The binder covers a largely hydrophobic surface on AGAP011011-PA, a protein from the gambiae species complex, where a strand, a helix and a proline-rich loop come together. All structures and outcomes here are computed, with each effect taken from comparing predicted complexes, and none is measured.

Target sequence: MQLYQGCLFLLFGVWWISFVTSDMRLYPIVTHYDIQANQKYGNCSIQELGEVEWNKTYVIELQIYRTLQDLKAYFSLSVRALDGLIKNSLLSRWIDGCEFVRQPYRERLMKTFYDTVQKNSKIPRCPLKPGDIMILNITPSALPIPVLIPETDFLIEAKTYTRARTELILETHWEGSLMRPEKIKKGGRRKTQ

Starting binder, an 86-residue miniprotein: MTREELRDELEFLFEAFQSSVEAAAGSGEKIKNVDQYEGKTIIIEQDGLRILDPDGEVLLEIPLDPDRNIEDQLLANIDEIIDALQ

The two are predicted to dock like this:
């Protein structure tokens, strides 16, 4: 049962679609990303899909070279503060990666992001084994960004480590802008016949 | 925004703030979060929350004990915080 997701759909979908859609969403527009795997543990690649700048999908493939019993993941979301520095940390979290995939409901904040990412992803169960392939499908515009955050620049860091946090396995950095585009009022024409 | 929608947004941010404090534990880093709502500024630090109006005057100040769970303390005051924002 997914009560929070069901309640959110009811609140936004049926009664207030145009009202909520017109004013409240922040759309992350990614302007730069970097992803690196420690070759001792695996190899990664990334592919961009989609032509619309505010609605791209990023597909990350990670091929695993070694058995990994446990993973420690660090996730950080920061935005540019009012003083012009990007140091307003909105969320930073250490996660037991294997336990999280097994029981995501125990990490309320990260479960919301995970549910969005998991839909089109293939995430193998731990222990990860040589030859396993993880596929992460990330559409930034689908992420639930709090509306209290102003339009500003963002930085996301996601890093995965071995159990003791002694060796980095995968590191990703994402940069861009949060925008509230007024798309509906500008559409309506087009033009091919 | 409705009061209930604002409550939901604040609960998310308070939980995120606590998570960041926990992630920084032992590093010596101090966590500070600055958000905005309808011209008002919300500043959360490990020892207190402040809400400022557009002119920078303090509308609300809530001391927080950094040695206790900060999310619980923020949630205990959430109605007063919402009142200051609306």
């Amino acid at each position: 049962m997914q009560l929070y997701q069901g309640c959110l759909f009811l609140l936004f979908g049926v009664w207030w679609i145009s009202f909520v859609t017109s004013d409240m969403r922040l759309y992350p527009i990614v302007t730069h990303y970097d992803i690196q795997a420690n070759q001792k543990y695996g190899n990664c690649s990334i592919q961009e899909l989609g032509e619309v700048e505010w609605n791209k999908t990023y597909v990350i493939e990670l091929q695993i070279y070694r058995t990994l019993q446990d993973l420690k993941a660090y996730f950080s979301l920061s935005v540019r503060a009012l003083d012009g520095l990007i140091k307003n940390s909105l969320l930073s979290r250490w996660i037991d990666g294997c336990e999280f995939v097994r029981q995501p409901y125990r990490e309320r904040l990260m479960k919301t992001f995970y549910d969005t990412v998991q839909k089109n992803s293939k995430i193998p169960r731990c222990p990860l084994k040589p030859g396993d392939i993880m596929i992460l499908n990330i559409t930034p515009s689908a992420l639930p960004i709090p509306v209290l955050i102003p339009e500003t620049d963002f930085l996301i860091e996601a890093k995965t480590y071995t159990r003791a946090r002694t060796e980095l396995i995968l590191e990703t950095h994402w940069e861009g802008s949060l925008m509230r585009p007024e798309k509906i009022k500008k559409g309506g024409r087009r033009k091919t016949q | 925004m409705t009061r209930e929608e604002l409550r939901d947004e604040l609960e998310f941010l308070f939980e995120a703030f606590q998570s960041s404090v926990e992630a920084a534990a032992g590093s010596g880093e101090k966590i500070k979060n600055v958000d905005q709502y309808e011209g008002k500024t919300i500043i959360i630090e490990q020892d207190g929350l402040r809400i400022l109006d557009p002119d920078g005057e303090v509308l609300l100040e809530i001391p927080l004990d950094p040695d206790r769970n900060i999310e619980d303390q923020l949630l205990a005051n959430i109605d007063e915080i919402i009142d200051a924002l609306q």

The binder's first helix lies across the target's strand (N88 to W94), helix (R108 to F113) and loop (P146 to P150), while its first strand pairs with target L148. Each variant is made from the reference, the best design so far. Mutations are always in the binder, and their contact partners are on the target.

M1I/E15P changes M1, which touches M24 and V147, and E15, which forms a salt bridge with R108 and rests on L109. Predicted affinity probably sinks below the reference. No reliable pose emerges, but proline cannot form the salt bridge and may distort the helix.

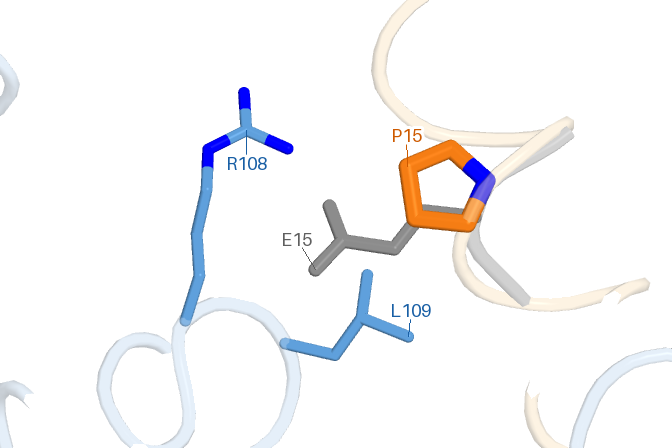
E15P near target R108 and L109, overlaid on the earlier pose, with the old side chain gray, the new one orange and the target blue. Throughout, dashed lines are the polar contacts of just the one model drawn; some don't hold up in repeat predictions, and the text doesn't count them.

E9M/E15K/K32V/D35S replaces E15 along with E9, which hydrogen-bonds to the V147 backbone. K32 grazes N88 and S89, and D35 grazes L90, L148 and I149. With these mutations, modelled affinity falls. The pose is uncertain, though lysine facing R108 could turn attraction into repulsion.

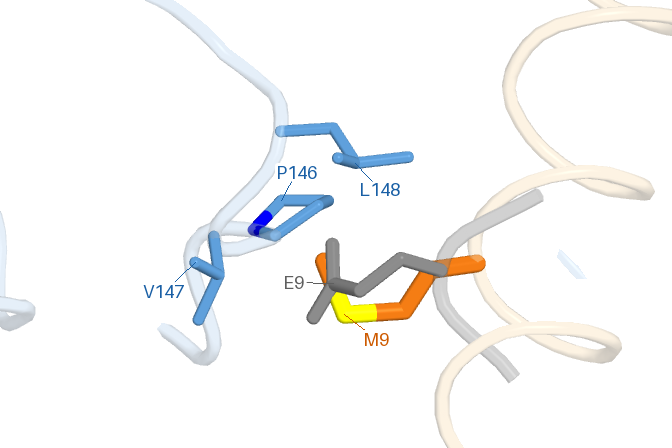
E9M beside target P146, V147 and L148.

M1A/L10F/L13F/E15M alters M1 and E15 again, plus L10, which lies against L148, and L13, against P146 and L148. Compared with the reference, the computed outcome is negative for binding. The model cannot place this binder firmly. Crowding by the phenylalanines and loss of the charge are both plausible causes.

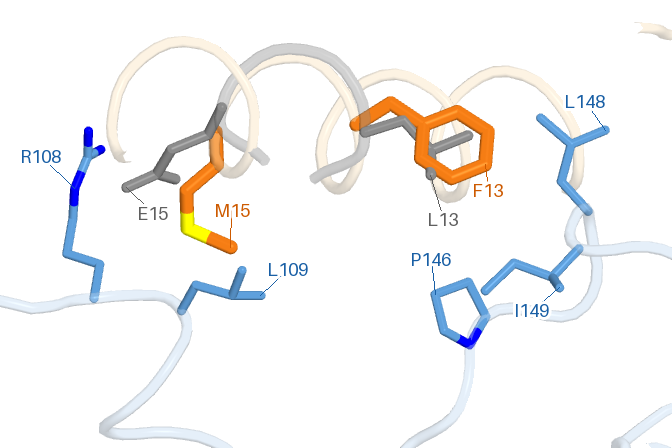
L13F and E15M with target R108, L109, P146, L148 and I149.

E9K/F12Y/E15D/D35H revisits E9, E15 and D35 and changes F12, which nestles among L109, F113 and P146. This variant's predicted affinity probably drops below the reference. No dependable contacts result. A hydroxyl may suit the hydrophobic patch poorly, and aspartate may be too short to reach R108.

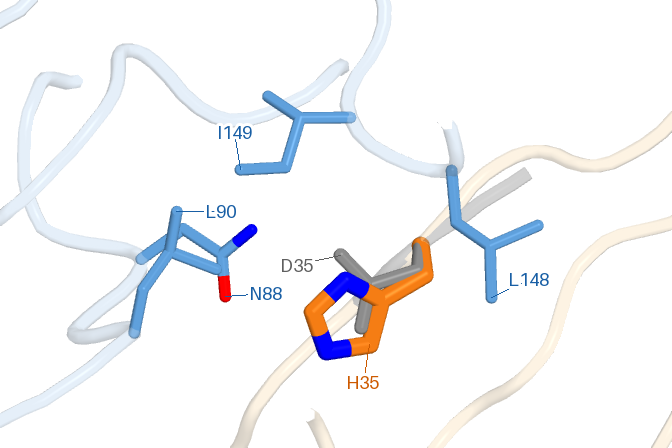
D35H overlaid on the earlier pose, near target N88, L90, L148 and I149.

A23N/G26D/K32R/N33T changes A23, which touches S92, and G26, which has no steady partner. K32 and N33 only brush the strand around S89. Predicted affinity stays about where it was. The pose is unresolved, so contacts offer no explanation.

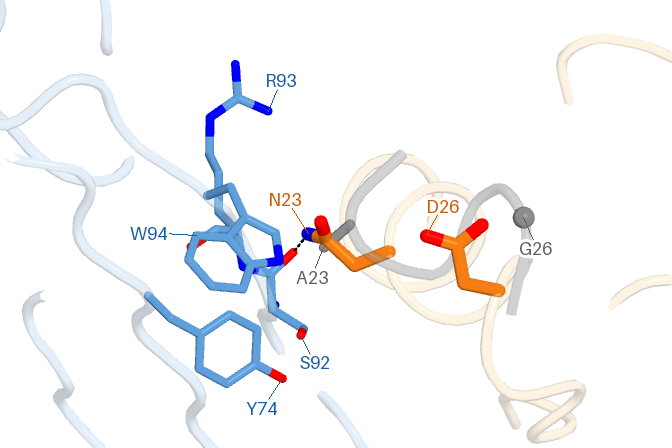
A23N and G26D near target Y74, S92, R93 and W94.

F12W/L13R replaces the neighbouring hydrophobic residues that together cover L109, F113, P146 and L148. The computed outcome is negative for binding. There is no trustworthy pose, but tryptophan may be too large, and arginine would bring charge onto a nonpolar surface.

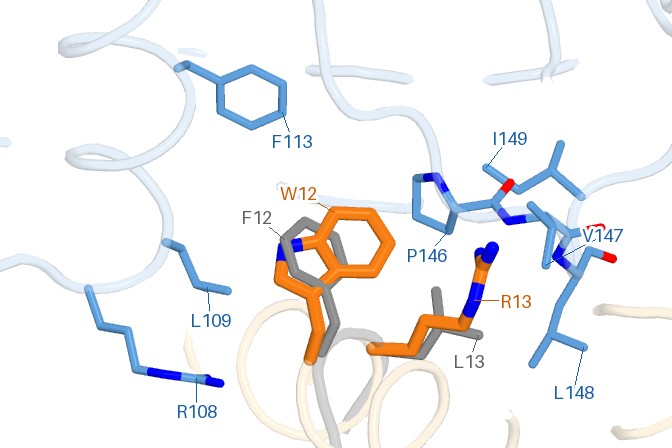
F12W and L13R overlaid on the earlier pose, with target L109, F113 and P146 to I149.

L6K/V34P changes L6, which touches L148, and V34, which touches L82 and makes a backbone hydrogen bond to N88. Affinity probably falls short of the reference in the prediction. The placement is unreliable. Lysine may cover L148 less well, and proline may disrupt the binder's strand.

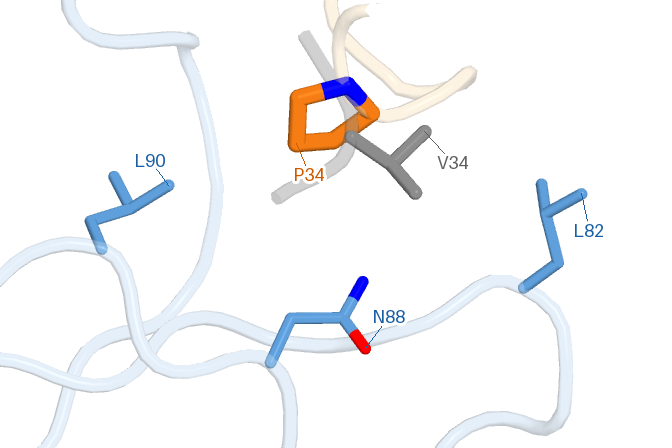
V34P near target L82, N88 and L90.

E9Q/F17Y changes E9, on V147 and L148, and F17, which just reaches L90. Predicted affinity rises, and this variant becomes the reference. Q9 keeps the hydrogen bond to the V147 backbone and adds contact with P146, while Y17 still only grazes L90. The M1 contact with V147 and the V34 bond to N88 disappear. A neutral amide may suit the nonpolar loop better than a carboxylate, although neither mutation is tested alone.

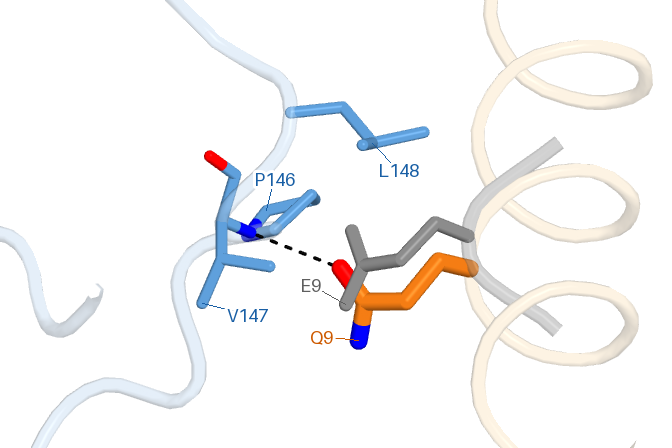
E9Q beside target P146, V147 and L148.

E5Q/I31P changes E5, which has no stable contact, and I31, a loop residue resting on S89. The computed outcome is strongly negative for binding. No firm pose is found, but proline could reshape the loop and pull it off S89.

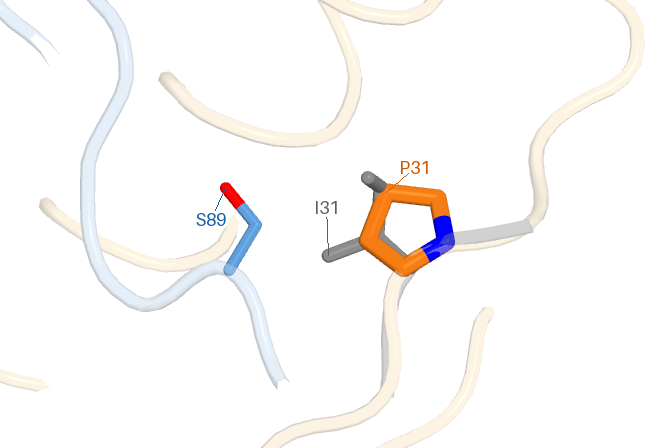
I31P overlaid on the earlier pose, near target S89.

I31P alone tests the residue on S89 with E5 intact. Predicted affinity probably sinks below the reference, though less steeply than with the pair. The pose is again uncertain, but proline is evidently enough to cause a loss, perhaps by restricting the loop's backbone.

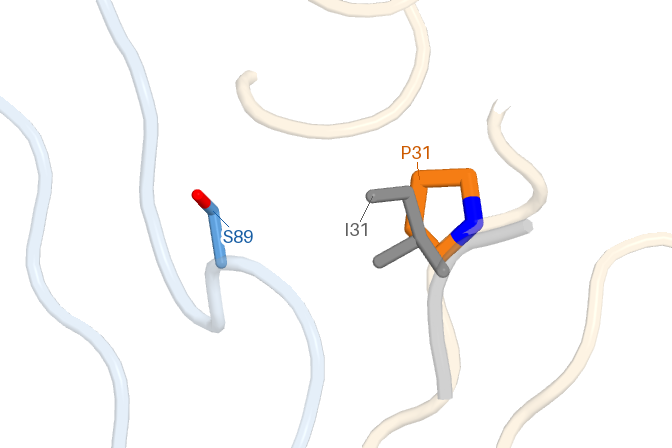
I31P beside target S89.

F12E puts an acid in place of the ring that meets L109, F113 and P146. Modelled affinity falls sharply. The binder has no convincing placement, probably because a carboxylate is costly to bury and cannot replace the ring's packing.

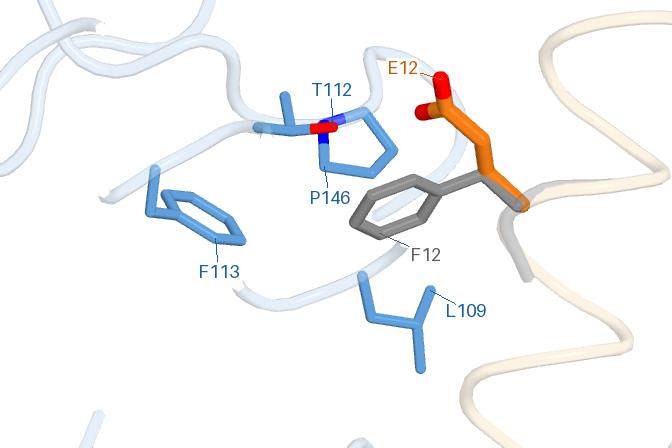
F12E overlaid on the earlier pose, with target L109, T112, F113 and P146.

D35L replaces a strand aspartate that now lies against L148. The computed outcome is strongly positive for binding, and D35L is carried forward. L35 also touches L148. Elsewhere, M1 regains V147, L13 reaches I149 and S20 hydrogen-bonds to the S89 backbone, while Q9 loses its packing against V147. Exchanging a charge for a medium-sized aliphatic side chain probably lets the binder settle against the hydrophobic loop.

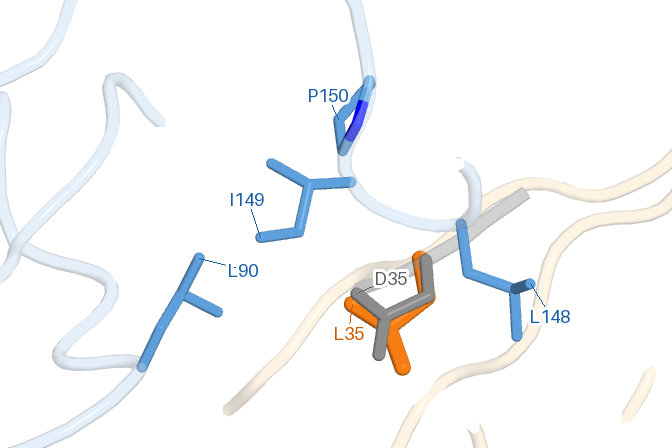
D35L among target L90, L148, I149 and P150.

E5Q/R68E changes residues with no lasting target contact. Predicted affinity probably stays level with the reference, which is retained. Neither new side chain engages the target, which likely explains the indifference.

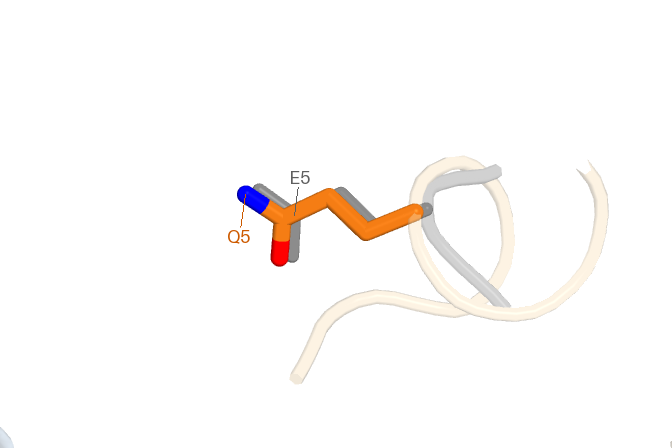
E5Q, with no target residue close enough to draw.

K30P/R68E alters loop residues that also lack steady partners. Modelled affinity stays about the same, and the reference stands. P30 and E68 remain clear of the target, so proline seems tolerable here, unlike at neighbouring position 31.

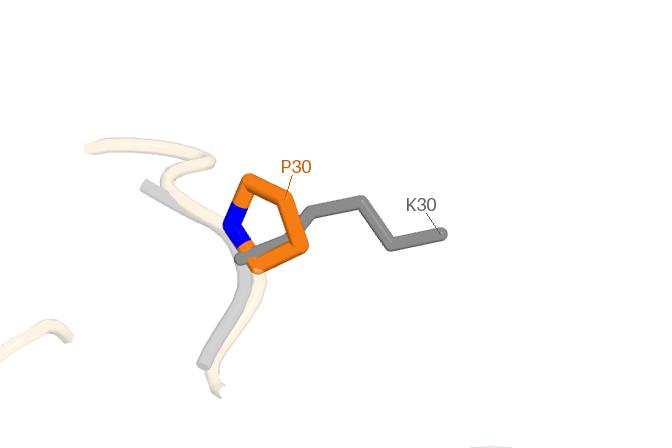
K30P, with no target residue nearby to show.

Q9D/L35F changes Q9, which touches P146 and L148 and bonds to the V147 backbone, and L35, on L148. The computed outcome is strongly negative for binding. D9 keeps those contacts and F35 adds L90 and I149, so the contacts do not explain the loss. Renewed charge beside the loop or an oversized ring could be responsible.

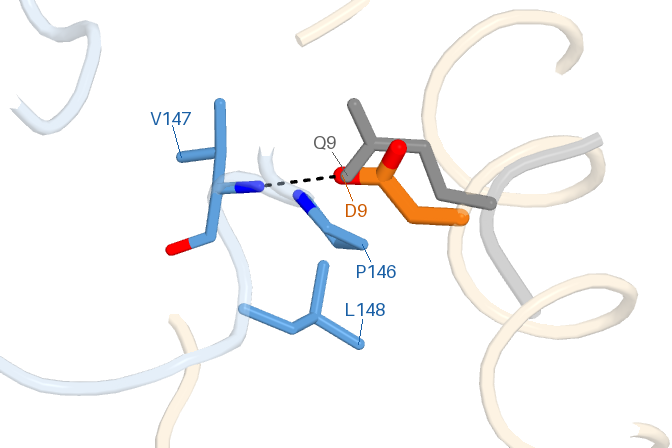
Q9D beside target P146, V147 and L148.

E5Q/D8A/A23V/R68E changes A23, on S92, and three residues without steady contacts. Predicted affinity probably rises above the reference, and all four mutations are carried forward. V23 still touches S92, the others stay out of contact, and binder S19 gains a hydrogen bond to R93. Since E5Q/R68E was neutral, the gain may come from fuller packing by valine, helix stabilisation by alanine, or both.

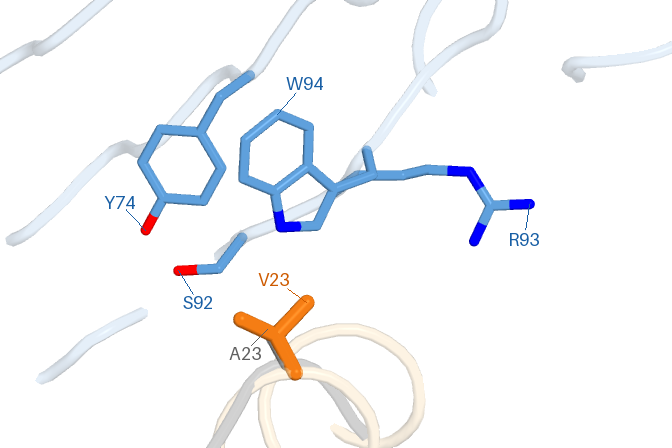
A23V near target Y74, S92, R93 and W94.

L13N/V34N replaces L13, on P146, L148 and I149, and V34, on L82. Predicted affinity falls steeply. N34 still meets L82, but N13 only skims P146 and L148. Although Q9 regains V147, binder A16 loses L109, S19 its bond to R93, and S20 its bond to the S89 backbone. Weaker hydrophobic packing probably loosens the whole helix.

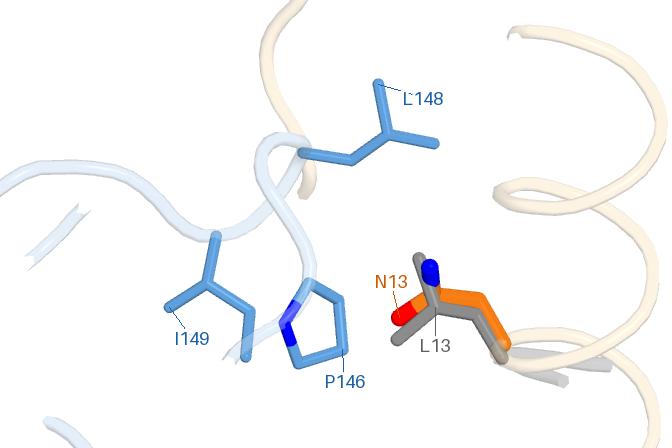
L13N near target P146, L148 and I149.

Q9H/E15Q changes the residues that supply the hydrogen bond to V147 and the salt bridge to R108. The computed outcome is negative for binding. H9 lies against P146, V147 and L148 without the hydrogen bond, Q15 keeps only L109, and binder A16 loses L109. Either missing polar interaction could account for the decline.

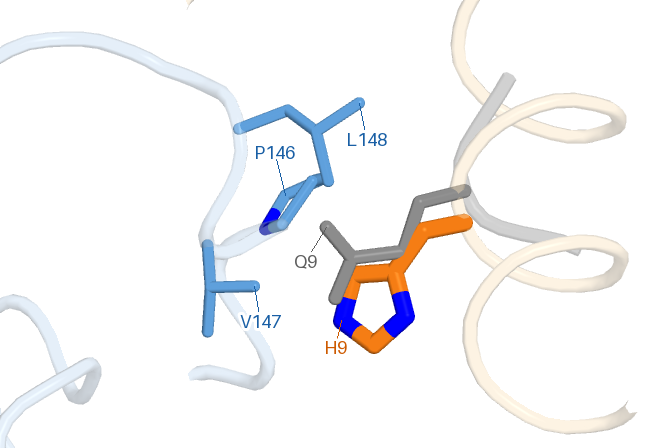
Q9H beside target P146, V147 and L148.

The best design overall is the start plus E5Q/D8A/E9Q/F17Y/A23V/D35L/R68E. It has a confidently modelled interface and is predicted to bind far better than the start.

Final sequence: MTREQLRAQLEFLFEAYQSSVEVAAGSGEKIKNVLQYEGKTIIIEQDGLRILDPDGEVLLEIPLDPDENIEDQLLANIDEIIDALQ

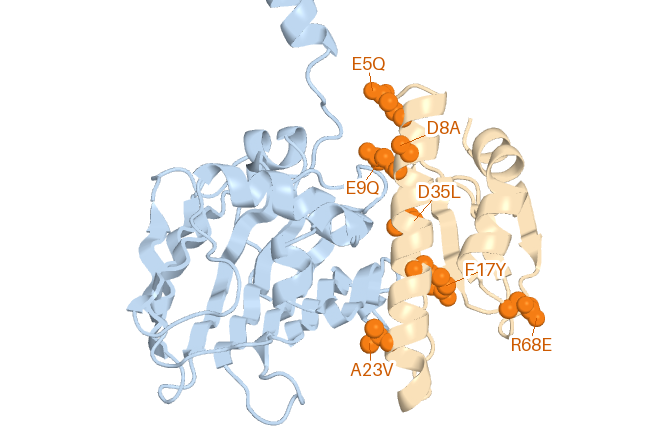
The final complex, with the target pale blue, the binder pale orange and the mutated side chains as orange spheres.

The predictions favor hydrophobic cover of this target's loop and helix. Binder L6, L10, L13, L35 and Y37 surround target L148, and Q36 pairs with its backbone. The clearest single-mutation evidence supports leucine over aspartate at position 35 and phenylalanine over glutamate at 12, against target L109, F113 and P146. Evidence from combined mutations favors leucine at 13, glutamine at 9 for the V147 backbone, and glutamate at 15 for R108. Binder S19 and S20 hydrogen-bond along the target strand, with valine at 23 fitting beside S92.

The predictions argue against charged or small polar residues on the hydrophobic patch and against proline at 31. Less certainly, they disfavor proline at 15 or 34 and larger rings at 12, 13 or 35. Binder positions 5, 30 and 68, which make no steady contact, appear to leave room for change.